Our target was a bacterial protein containing a glutaredoxin domain. The site of interest combined a helix near its C-terminus with neighbouring strands and loops, and the binder was an antibody Fv.

The target sequence: MAKVLLYTSPGCPDCAAVKRYLEMRGVAFDERDVTAPGVAEEAKSRYGVRVAPITVIDGGALYGTFAEQKSRLDAAFGG

The starting heavy and light chains: VH: QVQLVQSGAEVKKPGESVKVSCKASGYTFTDHYMHWVRQAPGQGLEWMGWIYPGSGNTQYNEKFKGRVTITADKSTSTAYMELSSLRSEDTAVYYCARGFLGYPYWGQGTTVTVSS VL: DIQMTQSPSSLSASVGDRVTITCKASQNIYDNLAWYQQKPGKAPKLLISSASRLQSGVPSRFSGSGSGTDFTLTISSLQPEDFATYFCQQVYSLPLTFGQGTKVEIK

All structures and binding effects here came from computation, not measurement. Numbering runs sequentially along each chain, with antibody residues marked heavy or light. At the outset, the heavy chain covered the target's Ala2, Asp58 and Ala76, while the light chain reached Tyr47, Tyr63 and Glu68. Both met Arg72.

In the first round, with heavy Y33V in place, the target was predicted to be engaged far worse than by the starting design. Heavy Tyr33, in CDR-H1, had rested against the target's Ala2 and Asp58, hydrogen-bonding to Asp58 through its backbone and to the Ala76 backbone through its hydroxyl. Valine offered neither that reach nor a hydroxyl, and no reliable pose emerged.

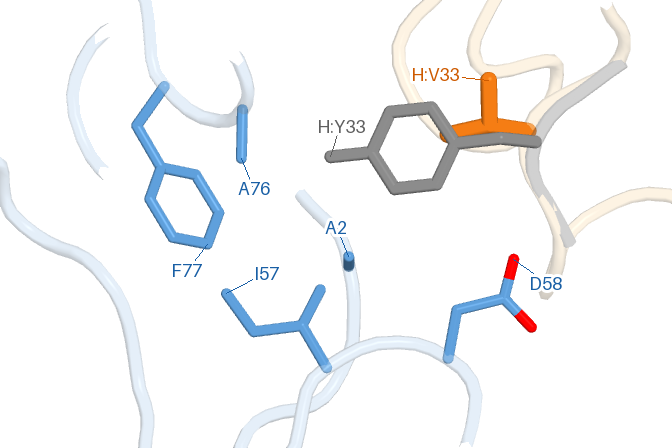
Heavy Y33V laid onto the earlier pose near Ala2, Asp58 and Ala76, with the old side chain gray, the new one orange and target residues blue. Here and below, any dashes link polar atoms that lie close in one sampled model; the text counts only contacts that most of the models share.

The heavy Y33Q variant was predicted to bind far less avidly than the current lead, still the starting design. Glutamine could form hydrogen bonds but lacked the ring's broad face, and the complex could not be modelled with confidence.

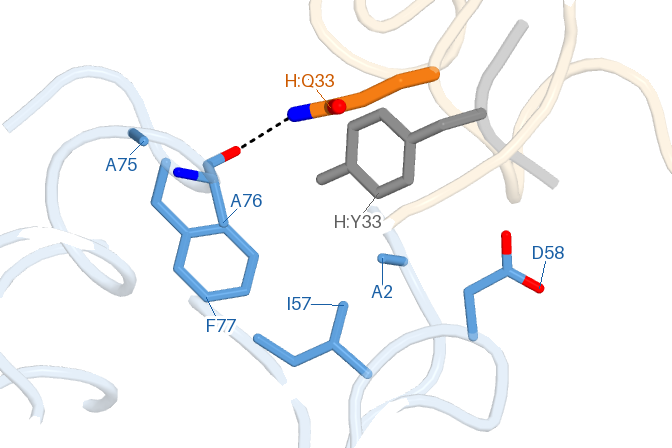
Heavy Y33Q beside the target's Ala2, Asp58 and Ala76.

Modelling suggested that, upon light R53K, the binder roughly retained its affinity. Light Arg53, in CDR-L2, had lain against the target's Tyr47 and hydrogen-bonded to the backbones of Arg46 and Tyr47. Lysine kept only the Tyr47 bond, but new bonds from heavy Trp50 to Ala75 and light Tyr92 to Arg72 may have compensated. The swap was not kept.

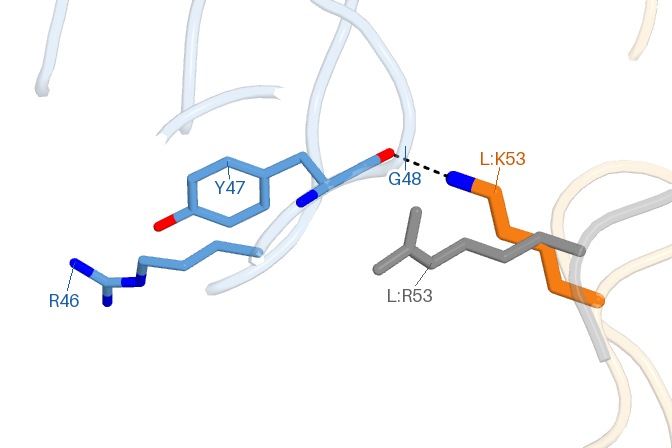
Light R53K beside the target's Arg46, Tyr47 and Gly48.

Relative to the current lead, heavy Y33N made the predicted interaction far weaker. Its placement was uncertain, but asparagine was presumably too short to span Ala2, Asp58 and Ala76 as tyrosine had.

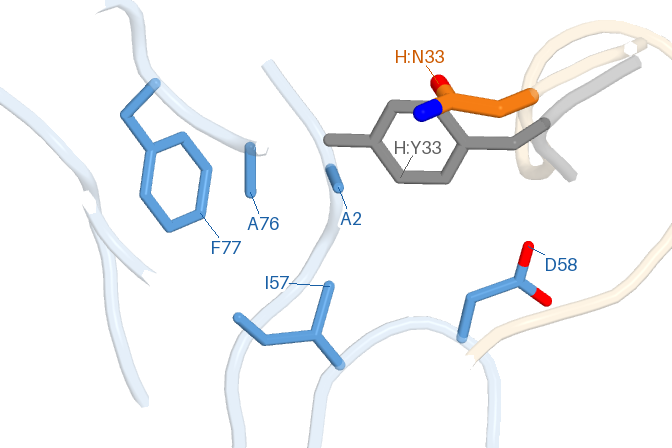
Heavy Y33N laid onto the earlier pose near Ala2, Asp58 and Ala76.

The heavy S55W form was expected to grip the target far less tightly. Heavy Ser55, in CDR-H2, had only grazed the target's Met1, and the tryptophan version found no dependable pose. The bulky ring may have crowded this edge or disturbed the loop.

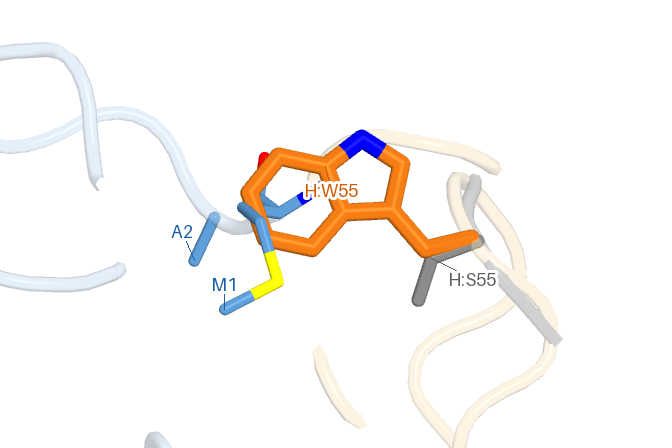
Heavy S55W laid onto the earlier pose near Met1 and Ala2.

With heavy Y33F in place, modelled engagement was far worse than for the current lead, and the pose was unresolved. Phenylalanine preserved the ring and removed only the hydroxyl, suggesting that this group mattered, perhaps through its bond to the Ala76 backbone.

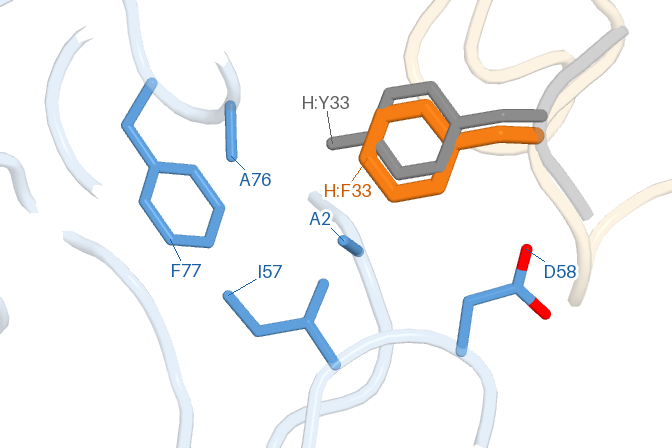
Heavy Y33F beside the target's Ala2, Asp58 and Ala76.

The heavy F100M variant was predicted to bind far less avidly. Heavy Phe100, in CDR-H3, had nestled among the target's Ile57, Asp58, Arg72 and Ala76, its backbone hydrogen-bonded to Arg72. Methionine gave no trustworthy complex, so a flexible hydrophobic chain was apparently a poor substitute for a flat ring.

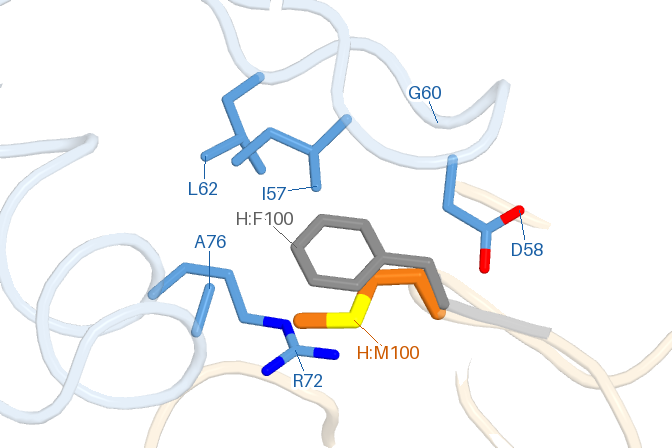
Heavy F100M laid onto the earlier pose near Ile57, Asp58, Arg72 and Ala76.

Upon light Y30H, the binder lost affinity in the model. Light Tyr30, in CDR-L1, had leaned on the target's Glu68, which the smaller histidine hardly reached. Meanwhile, Arg72 exchanged its contacts with heavy Phe100 for contacts with light Asn32, and heavy Leu101 left Ala61. Reduced cover over Glu68 was a plausible cause.

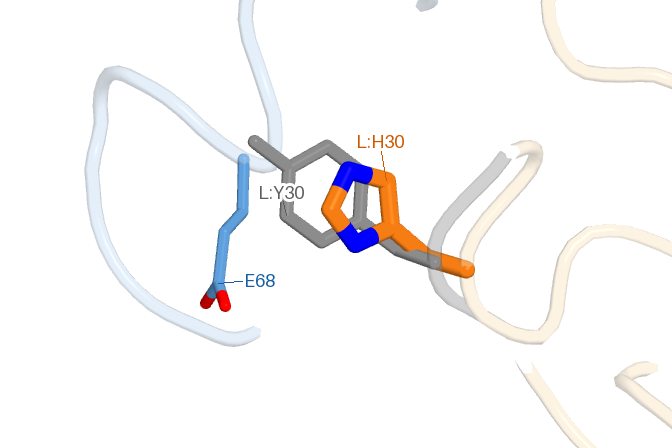
Light Y30H beside the target's Glu68.

Relative to the current lead, light L96Y made the computed interaction stronger. Light Leu96, in CDR-L3, had made no lasting target contact, and tyrosine merely brushed Ala75. Elsewhere, the target's Arg72 left heavy Phe100 and hydrogen-bonded to light Asn32. A similar shift had accompanied the previous round's loss, so the contacts did not clearly explain the gain; the ring may have supported the surrounding loops. This variant became the current lead.

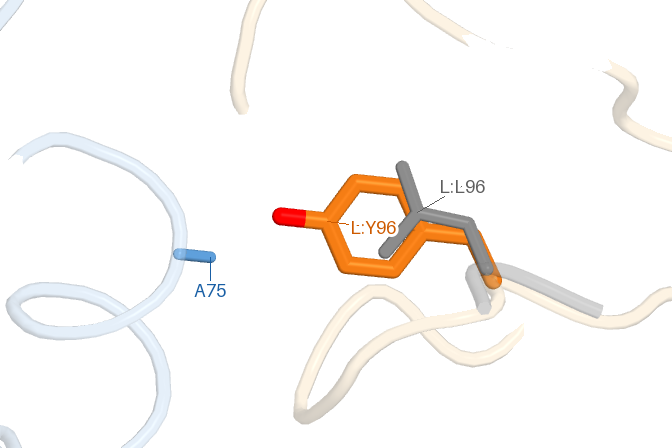
Light L96Y beside the target's Ala75.

On that background, the heavy Y33Q form was expected to grip far less tightly, and it could not be placed reliably. Here heavy Tyr33 had touched Ala2, Ile57 and Asp58, with its backbone bond to Asp58 but without the bond to Ala76. The ring's fit therefore seemed to count as well.

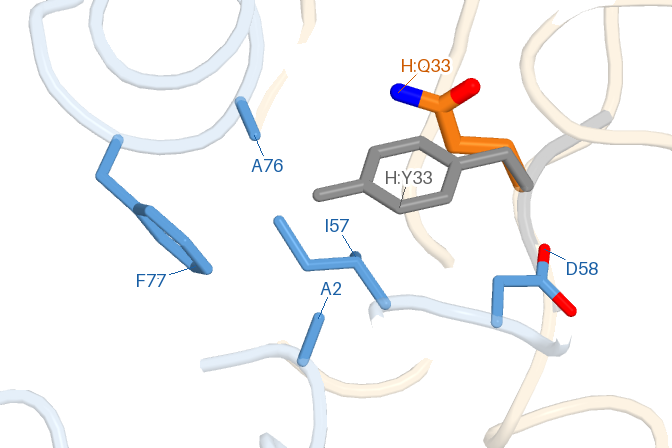
Heavy Y33Q laid onto the earlier pose near Ala2, Ile57 and Asp58.

With light D31R in place, the target was predicted to be engaged far worse than by the current lead. Both residues at this CDR-L1 position touched and hydrogen-bonded to the target's Tyr63, so those contacts offered no explanation. Reversing the charge in the neighbourhood of the target's Arg72 may have been the problem.

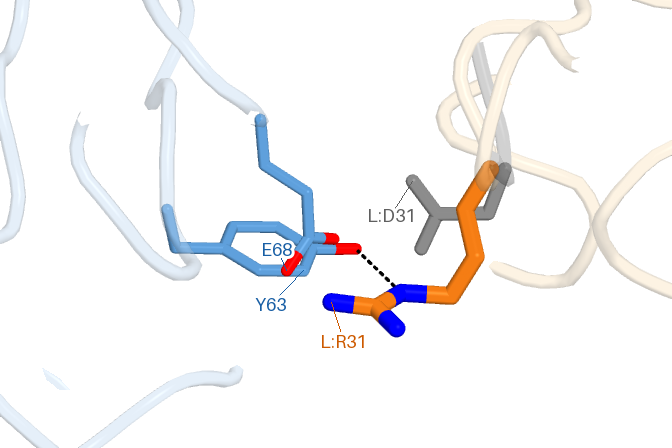
Light D31R beside the target's Tyr63 and Glu68.

The light R53K variant, now built on L96Y, was predicted to bind less avidly than the current lead. Lysine only skimmed Tyr47, giving up arginine's bonds to the Arg46 and Tyr47 backbones, and this time nothing appeared elsewhere to compensate. Arginine's broad guanidinium group seemed better suited to that stretch of backbone.

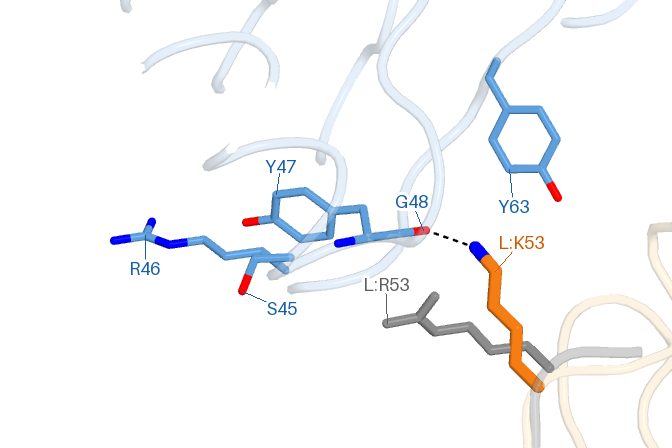
Light R53K beside the target's Arg46, Tyr47 and Tyr63.

Modelling suggested that, upon heavy L101Y, the binder lost a great deal of affinity. Heavy Leu101, in CDR-H3, had lain along the target strand at Gly60, Ala61 and Leu62. Tyrosine kept Gly60 and Leu62 but traded Ala61 for Arg72. The longer, more polar side chain probably fitted this hydrophobic patch poorly.

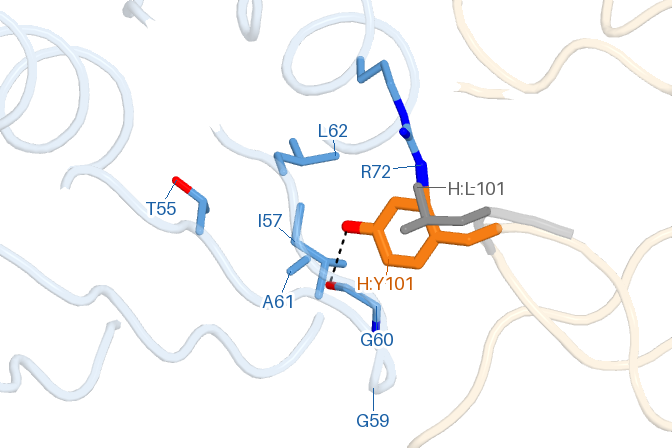
Heavy L101Y beside the target's Gly60, Ala61, Leu62 and Arg72.

Relative to the current lead, heavy W50M made the predicted interaction stronger. Heavy Trp50, in CDR-H2, had sat against the target's Ala76, whereas methionine settled against Ala75. Heavy Tyr33 now pressed on Ala76 and heavy Gln59 hydrogen-bonded to the Asp74 backbone, although light Tyr92 no longer rested on Ser71. The slimmer side chain may have let its neighbours approach the helix. The new current lead carried this swap together with light L96Y.

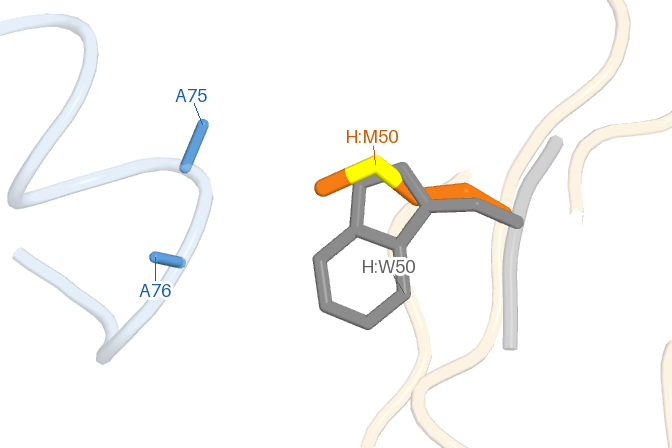
Heavy W50M beside the target's Ala75 and Ala76.

The light N32G form was expected to grip the target less tightly. Light Asn32, in CDR-L1, had touched and hydrogen-bonded to the target's Arg72, which glycine scarcely contacted. Light Asp31 gained a salt bridge to Arg72 and light Tyr92 returned to Ser71, but heavy Gln59 lost its bond to Asp74. The new contacts apparently did not make up for the losses.

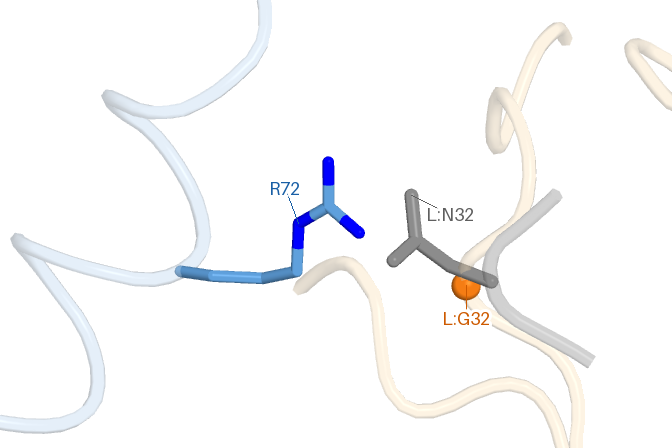
Light N32G beside the target's Arg72.

With light Y30E in place, modelled engagement was far worse than for the current lead, and no convincing pose was found. Glutamate removed the ring that had covered the target's Glu68, and its negative charge may also have repelled that residue.

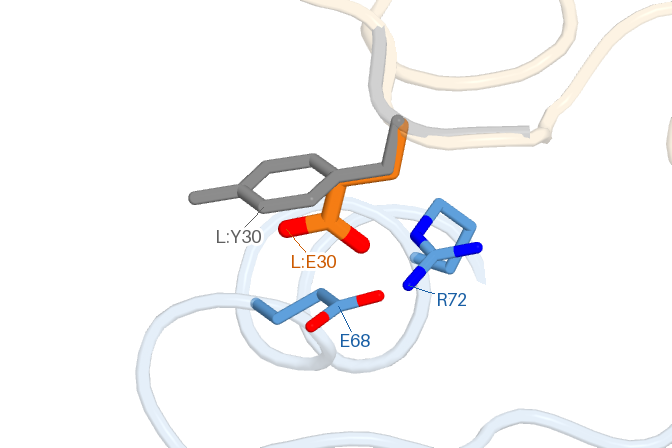
Light Y30E laid onto the earlier pose near Glu68 and Arg72.

The light Y30R variant was predicted to bind far less avidly than the current lead. Arginine kept contact with Glu68 and added a salt bridge, but brought its positive charge close to the target's Arg72. With histidine and glutamate also faring worse, this spot between opposite charges seemed to prefer a large, neutral ring.

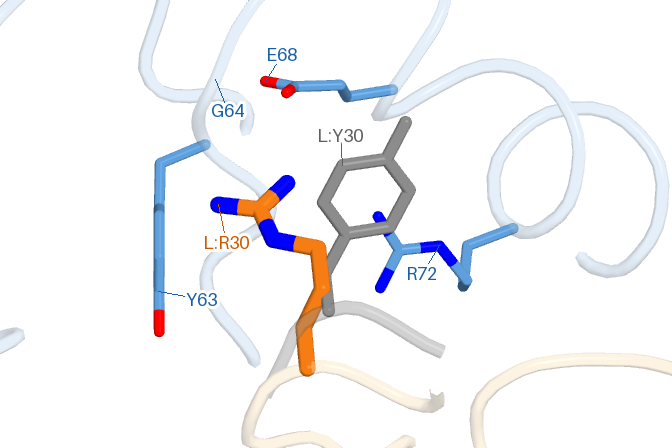
Light Y30R beside the target's Tyr63, Glu68 and Arg72.

The best design overall thus combined light L96Y with heavy W50M. It was predicted to bind far better than the start, and its interface was modelled with confidence.

Its sequences: VH: QVQLVQSGAEVKKPGESVKVSCKASGYTFTDHYMHWVRQAPGQGLEWMGMIYPGSGNTQYNEKFKGRVTITADKSTSTAYMELSSLRSEDTAVYYCARGFLGYPYWGQGTTVTVSS VL: DIQMTQSPSSLSASVGDRVTITCKASQNIYDNLAWYQQKPGKAPKLLISSASRLQSGVPSRFSGSGSGTDFTLTISSLQPEDFATYFCQQVYSLPYTFGQGTKVEIK

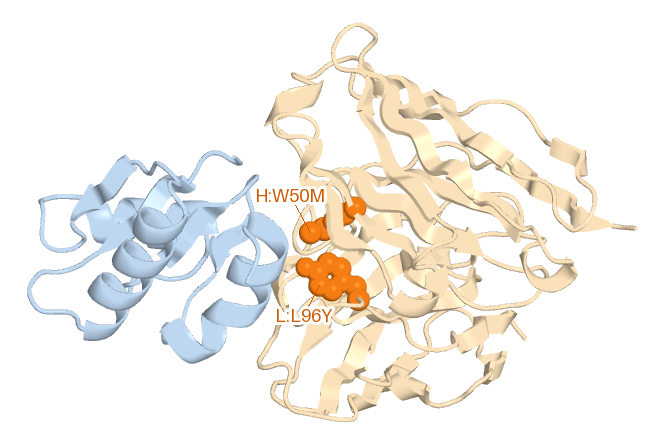
The final complex, with the target pale blue, the binder pale orange and the side chains changed by light L96Y and heavy W50M as orange spheres.

So what did this target want? On the heavy chain, the predictions favoured tyrosine at 33, with both ring and hydroxyl, against the target's Ala2, Asp58 and Ala76. They favoured phenylalanine at 100 beside Ile57, a compact hydrophobic leucine at 101 over Gly60 and Leu62, and methionine over tryptophan at 50, next to Ala75. Heavy Gln59's bonds to the helix backbone and heavy Asp31's salt bridge to Lys3 also featured in the final model, though neither was tested.

On the light chain, they favoured tyrosine at 30 over the target's Glu68, aspartate at 31 by Tyr63, asparagine at 32 as a partner for Arg72, arginine at 53 along Arg46 and Tyr47, and tyrosine at 96 despite its minimal direct contact. They argued against extra bulk at heavy 55 or 101, either charge at light 30, and a positive charge at light 31. Both predicted gains came from reshaping side chains near the target's Ala75 while leaving those anchors in place.